The target was a bacterial DUF1353 domain-containing protein.

Target sequence: MKCIEYKGGFKYQLQKQYLTETEILPDQPVVKHKSFISLDVNGMMVIEIGYAWDGPSGPTFDTLNFMRGSLVHDALYQLMREGVLDPIKFRKPADKLIRKMCIDDGMNPIRAWWVYSALRLMGKKAATPKDDPGVLHAPEGCPLSV

Starting minibinder sequence: QTTFRFRLSENFDPEITLSDDGQTVTMTGTLNGGEPQEKVYYLPEEDALTVEEVQEVVEELEEDARQ

Co-folded model of the target and the binder:
């Protein structure tokens, strides 16, 4: 399937389950990681309805030919940040995949090369585990101590 | 600044330019001698790149292009 369905806003959010082959073969199957992302040992990725991502960076990069690749790439990088995929082994294949998916969706090959090259030069930090941003509380008025 | 020129295909000769402090990366490319396209990236000091790091990535990108 080469099409996704999503909503725009301050973040994009997947409105229908998406399945794609990735050729990224984990040592162990990933089953609904944090309820959204599965990746089997044959490289089939499933992303569940409700998965949210920021899309490509900047408004000039939020073109339709970039959205599908950015969804899958964000999901793979999230697995790397959460320690589920080893970024030493899988970051480069993930970066190659977004380049291929963007080109398949009609992106200018020069722009796709820039995306790929930028990720190779500067993407390591985005795939590195980070501190949890914390739990947000609702309804209104739930204070933070200290 | 240091400029890295490399060939990805017969009709695409991109450049990467790294500032002396390693915090500004400029990526420029043309297709078939057309109008150059340019993207500039700004990095915080802790993420600054060295000439050696960029050279390694340039070699990687050239190897990838041969496939």
């Amino acid at each position: 399937m080469k099409c996704i369905e999503y909503k725009g806003g301050f973040k994009y959010q997947l409105q229908k389950q998406y399945l794609t082959e990735t050729e990224i073969l984990p040592d162990q199957p990933v089953v609904k990681h944090k309820s959204f992302i599965s990746l089997d040992v044959n490289g089939m990725m499933v992303i569940e309805i409700g998965y949210a991502w920021d899309g490509p960076s900047g408004p000039t990069f939020d073109t339709l030919n970039f959205m599908r690749g950015s969804l899958v790439h964000d999901a793979l990088y999230q697995l790397m940040r959460e320690g589920v995929l080893d970024p030493i082994k899988f970051r480069k294949p993930a970066d190659k995949l977004i380049r291929k998916m963007c080109i398949d969706d009609g992106m200018n090959p020069i722009r796709a090369w820039w995306v790929y090259s930028a990720l190779r030069l500067m993407g390591k930090k985005a795939a590195t585990p980070k501190d949890d941003p914390g739990v947000l509380h609702a309804p209104e008025g739930c204070p933070l101590s200290v | 600044q240091t400029t890295f020129r490399f060939r990805l295909s017969e009709n695409f000769d991109p450049e990467i330019t790294l500032s002396d402090d390693g915090q500004t990366v400029t990526m420029t490319g043309t297709l078939n001698g057309g109008e150059p396209q340019e993207k500039v990236y700004y990095l915080p000091e802790e993420d600054a790149l060295t000439v050696e790091e960029v050279q390694e990535v340039v070699e990687e990108l050239e190897e990838d292009a041969r496939q």

All structures and binding outcomes described here were predicted by computation, and none was measured.

The first design, E46R/V54P, was predicted to bind far worse than the starting binder, which remained the reference. Binder loop residue E46 had only grazed target K125, while V54 in the helix had rested against target L121. The variant could not be placed reliably. Proline lacks a backbone amide hydrogen and may have disrupted the helix, and arginine may have been repelled by K125.

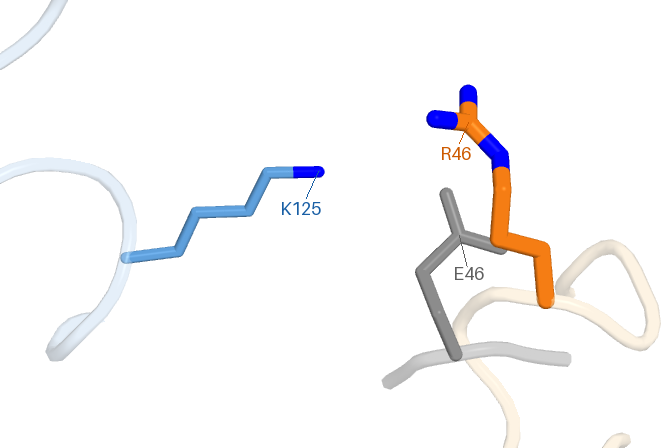
E46R overlaid on the reference pose near target K125, with the old side chain gray, the new one orange and target residues blue. Here and below, any dashes link polar atoms that lie close in one sampled model; some don't hold up in repeat predictions, and the text doesn't count them.

K39I/D64E was expected to make little difference and was not kept. On the binder's fourth strand, isoleucine retained the contact with target W114 and exchanged F61 for P59. In the helix, glutamate preserved the salt bridge to target K92 and the hydrogen bond to Y116, suggesting that either acidic side chain could serve at position 64.

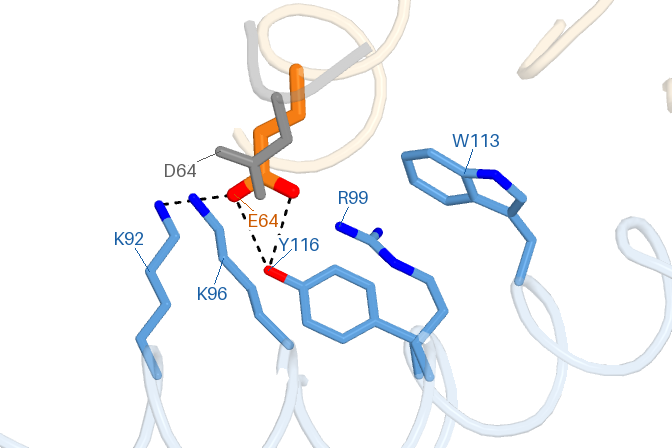
D64E with target K92, K96 and Y116.

With L8H/L43H, the binder was predicted to bind worse. The histidines met the same target residues as the leucines had, W113 and M122 respectively, while target L121 gained binder M27 as a partner and lost V54. The more polar rings may have been a poorer match for these hydrophobic surfaces.

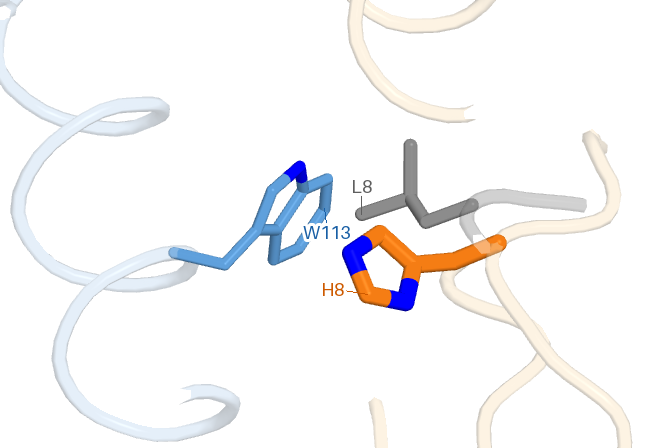
L8H beside target W113.

The helix substitutions L61I/D64Y were expected to hurt greatly. Binder L61 had lain against target W113, Y116 and S117, and D64 had paired with K92. No dependable pose emerged, but tyrosine removed the charge needed for that pairing, and β-branched isoleucine may have suited the helix less well.

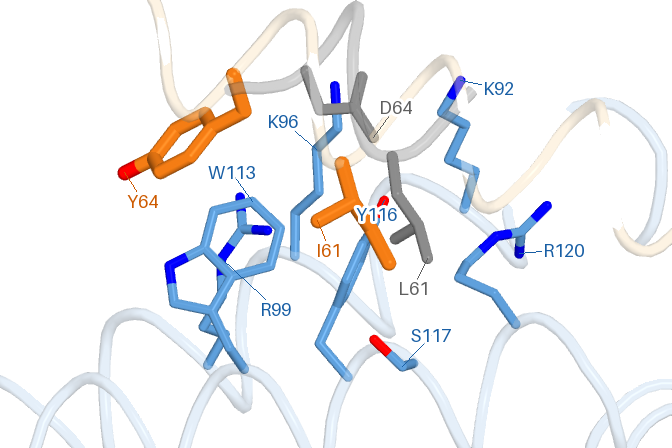
L61I/D64Y with target K92, W113, Y116 and S117.

K39E/L61Q was predicted to bind far better and became the reference. Binder Q61 still packed against target Y116, but now formed hydrogen bonds to W113 and S117, while E39 kept target W114 and gave up F61. Elsewhere, binder I16 shifted from target L121 to W113, L8 lost its packing against W113, and D64 lost its hydrogen bond to Y116. Satisfying polar groups within a largely hydrophobic patch plausibly outweighed the losses, although neither substitution was tested alone.

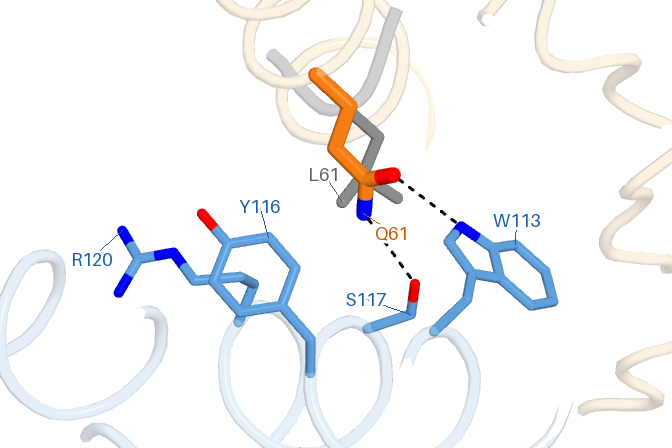
L61Q with target W113, Y116 and S117.

On this background, F6Y/E60Q was expected to give a much weaker binder. Binder F6 had touched target W113, and E60 had formed salt bridges with K92 and R120. The new arrangement was too uncertain to interpret. Neutralizing the glutamate could have been costly, as could placing a hydroxyl near the tryptophan.

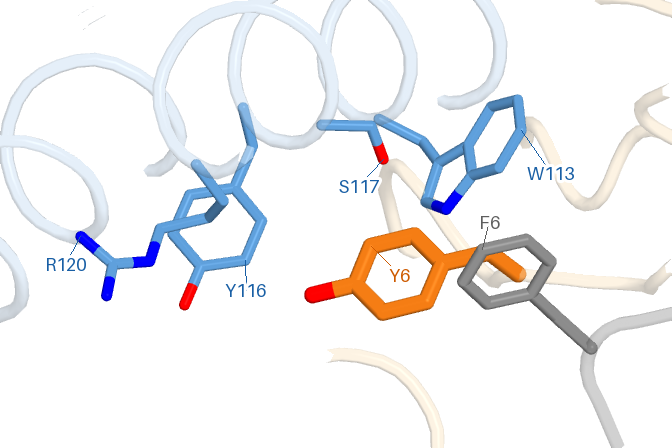
F6Y overlaid on the reference pose, with target W113, Y116 and S117.

I16W/V57W was predicted to bind far worse. In the reference, binder I16 contacted target W113, and V57 fitted against R120 and L121. The variant had no convincing placement, perhaps because the bulky indole rings could not fit where smaller aliphatic groups had been.

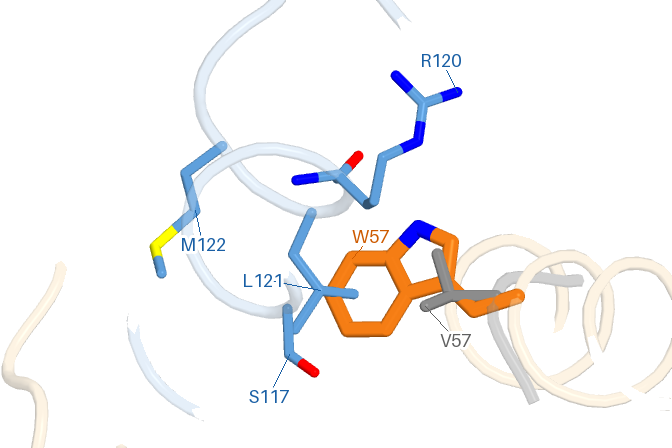
V57W superimposed on the reference pose near target R120 and L121.

The next design, L49M/E60V, was also expected to be a far weaker binder. Binder loop residue L49 had covered target L121 and M122, and valine could not reproduce the salt bridges of E60. Without a reliable pose the cause stayed uncertain, but removal of the charge at position 60 had again accompanied a large decline.

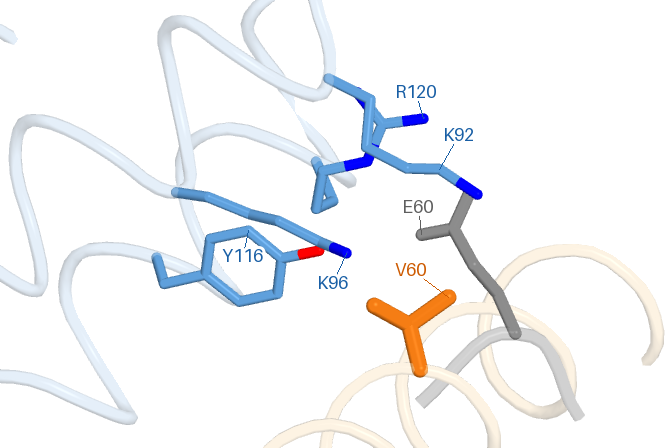
E60V with target K92 and R120.

F12W/V57Y was expected to hurt severely. Binder W12 kept the phenylalanine's contacts with target I110 and W113. Y57 added a hydrogen bond to target S117, and binder Y41 gained one to the backbone of W114, but Q61 lost its bonds to W113 and S117. The tyrosine at 57 may have displaced the glutamine from its partners, illustrating how a new contact can come at the expense of existing ones.

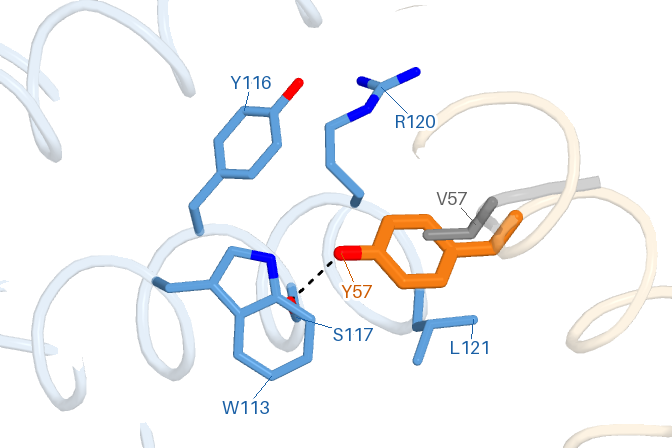
V57Y among target W113, S117, R120 and L121.

A binder carrying E39L/D64T was predicted to bind much worse. Its E39 had lain against target W114, and D64 had formed salt bridges with K92 and K96. The new contacts could not be established. Since a hydrophobic residue at 39 had been tolerated earlier, albeit on another background, losing the acid at 64 seemed the likelier cause.

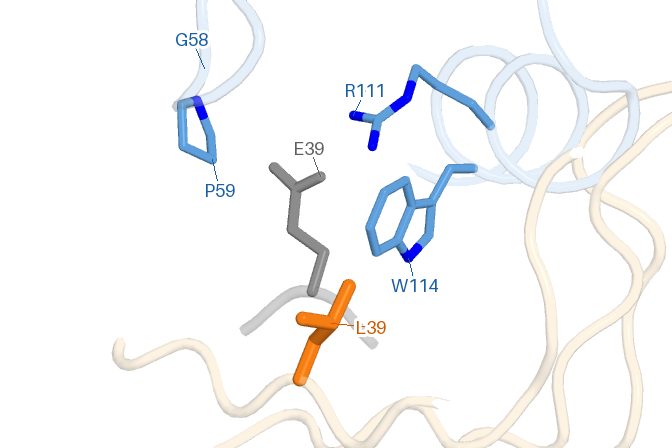
E39L overlaid on the reference pose beside target P59 and W114.

M27F/E53K was expected to help and was adopted as the reference. On the binder's third strand, F27 retained the methionine's packing against target W113, W114, S117 and A118 and reached L121 as well, though the backbone hydrogen bond to W114 disappeared. Binder K53 settled against L121, which the glutamate had scarcely reached. Fuller coverage of that leucine, by either substitution, may have supplied the gain.

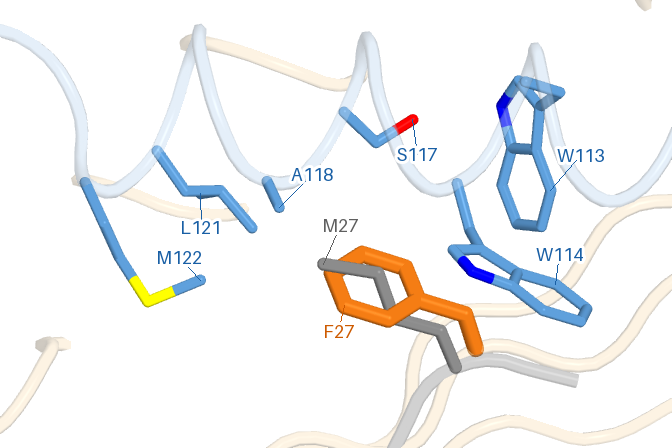
M27F with target W113, W114, A118 and L121.

Predicted binding was essentially unchanged by L8M/E15Y, and the reference stood. Both binder positions had been at the fringe of target W113. Methionine made no lasting contact and tyrosine remained marginal, so neither appeared to add useful surface.

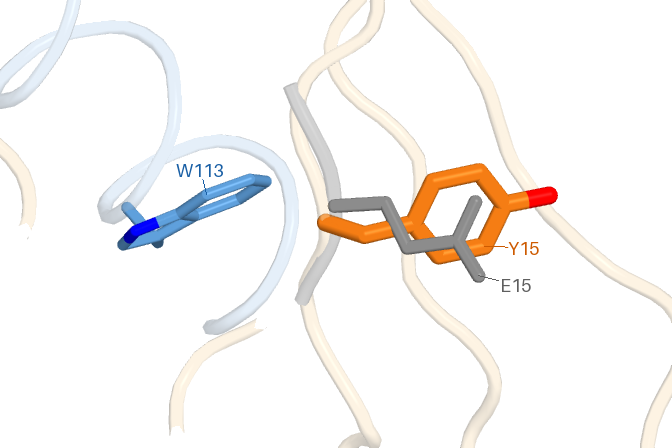
E15Y near target W113.

L49F/V57A was predicted to bind far worse. Binder F49 kept target L121 and M122 as partners, but A57 no longer reached R120. Binder Y41 also parted from target P59, and V54 from L121. Alanine may have left a gap, or the larger ring at 49 may have pushed its neighbors away.

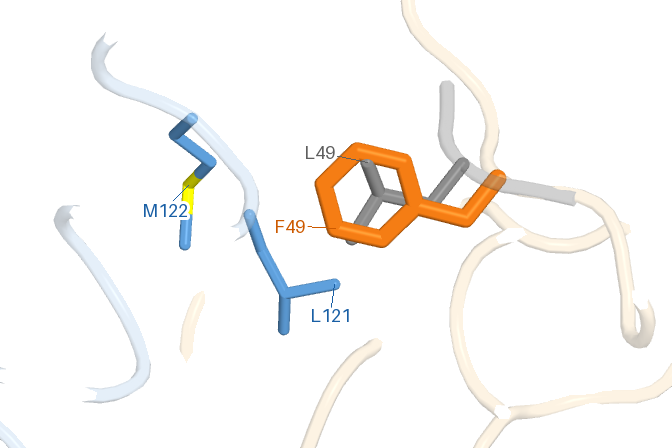
L49F against target L121 and M122.

E15V/E60D was expected neither to help nor to hurt, and was not carried forward. Binder position 15 stayed peripheral to target W113. E60 had packed against target K92 and paired with R120, whereas D60 formed its salt bridge with K92. Together with the glutamine and valine variants, this suggested that negative charge mattered more than length here.

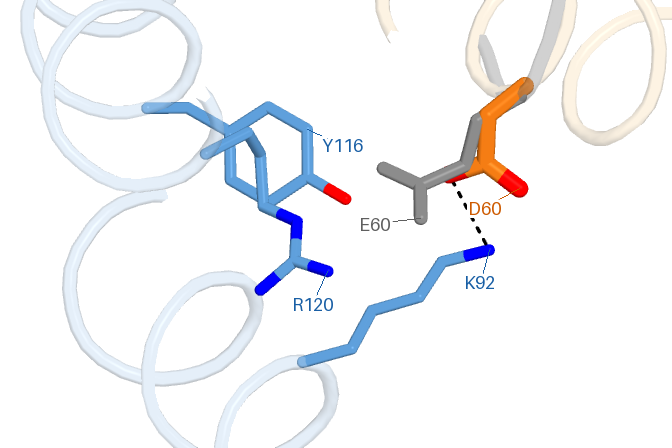
E60D with target K92, Y116 and R120.

The V57K/Q61D design was expected to be a weaker binder. Its K57 kept contact with target R120 and L121 and hydrogen-bonded to S117, while the shorter D61 held W113 but lost S117 and Y116. Binder Y41 and V54 again separated from target P59 and L121. As with Y57, bonding to the serine from position 57 seemed a poor replacement for the glutamine's arrangement.

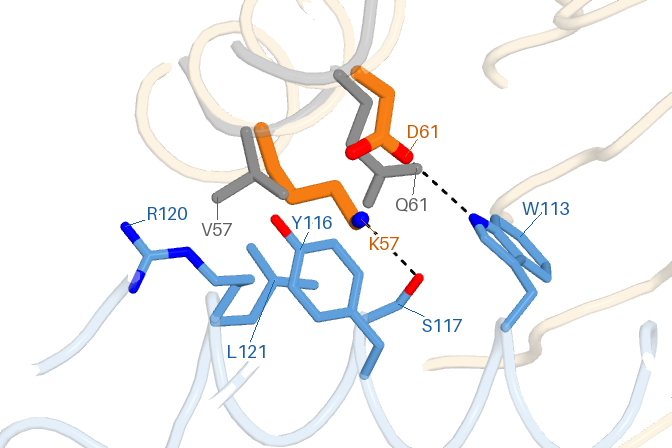
V57K/Q61D with target W113, Y116, S117 and R120.

P14V/F27L was predicted to bind better and became the reference. Binder V14 stayed against target W113. L27 packed only against W113 and W114, but recovered the backbone hydrogen bond to W114. Binder L8 returned to W113 and F12 reached target P109, although K53 came close to the similarly charged target R91. Valine favors strands more than proline does, so a better-seated sheet may have compensated for the smaller footprint at 27.

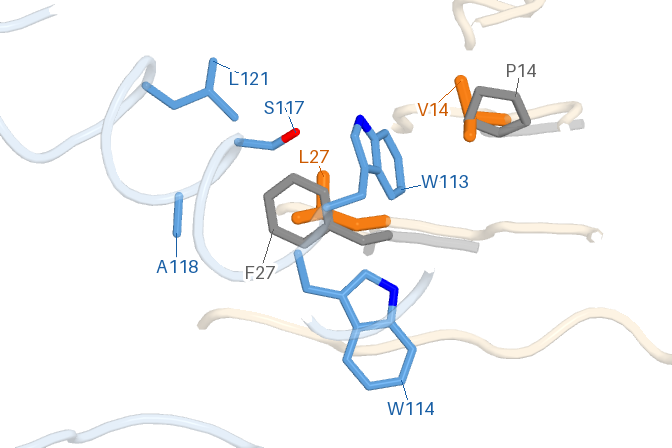
P14V/F27L with target W113, W114 and L121.

Introducing G29D/L31M into the third strand was expected to hurt greatly. Binder G29 had hardly met the target, whereas aspartate pressed against I110 and W114 and hydrogen-bonded to the latter. M31 kept target I110 but lost P109, as did binder F12. L27 lost its backbone bond to W114, and I16 moved from target W113 to L121. A carboxylate on this hydrophobic surface may have been costly to bury and disturbed the nearby fit.

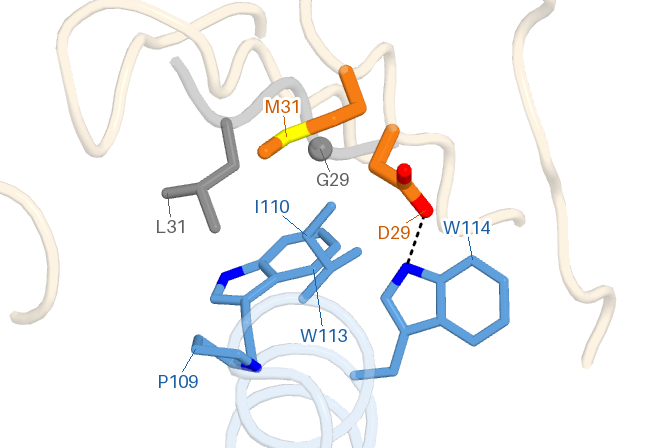
G29D/L31M with target P109, I110, W113 and W114.

Q37N/L49F was predicted to bind much worse. The shorter binder N37 touched target I110 but no longer W114, and L27 lost its backbone bond to that tryptophan. F49 retained target L121 and M122, yet binder V54 lost L121, just as in the earlier L49F design. Either disturbance could have contributed.

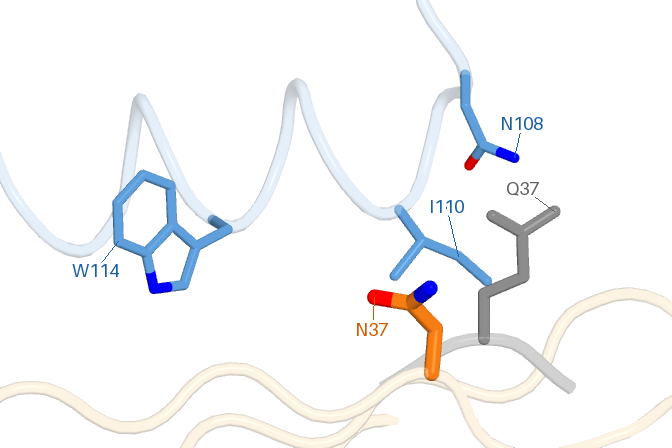
Q37N with target N108, I110 and W114.

The best design overall carried P14V/M27L/K39E/E53K/L61Q relative to the start. It was predicted to bind far better than the starting binder, with a confidently modelled interface.

Final sequence: QTTFRFRLSENFDVEITLSDDGQTVTLTGTLNGGEPQEEVYYLPEEDALTVEKVQEVVEEQEEDARQ

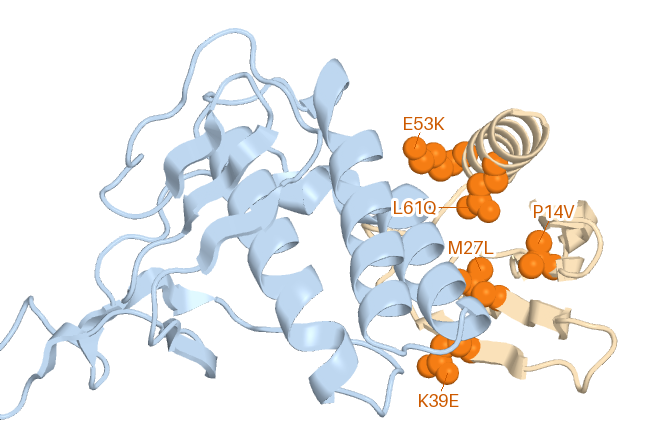
The final complex, with the target pale blue, the binder pale orange and side chains that differ from the start as orange spheres.

The predictions favored hydrophobic coverage of the target helix from P109 to M122, supplemented by well-placed polar groups. Binder L8, F12, V14, I16 and L27 gathered around target W113, while F12 and L31 covered P109 and I110. Binder L27, Q37 and E39 met target W114, and Y41, L43, L49, K53, V54 and V57 covered the region of L121 and M122. The preferred polar features were glutamine at binder position 61, bonded to target W113 and S117, and acids at 60 and 64 facing target K92, K96 and R120. Binder D47 paired with target K125 but was never varied.

Because substitutions came in pairs, these individual preferences remained inferences. Within that limit, the predictions favored keeping valine at binder position 57, leucine at 49 and glycine at 29. They argued against neutralizing 60 or 64, putting proline at 54, shortening the glutamines at 37 and 61, or adding a hydrogen bond at the cost of those already formed.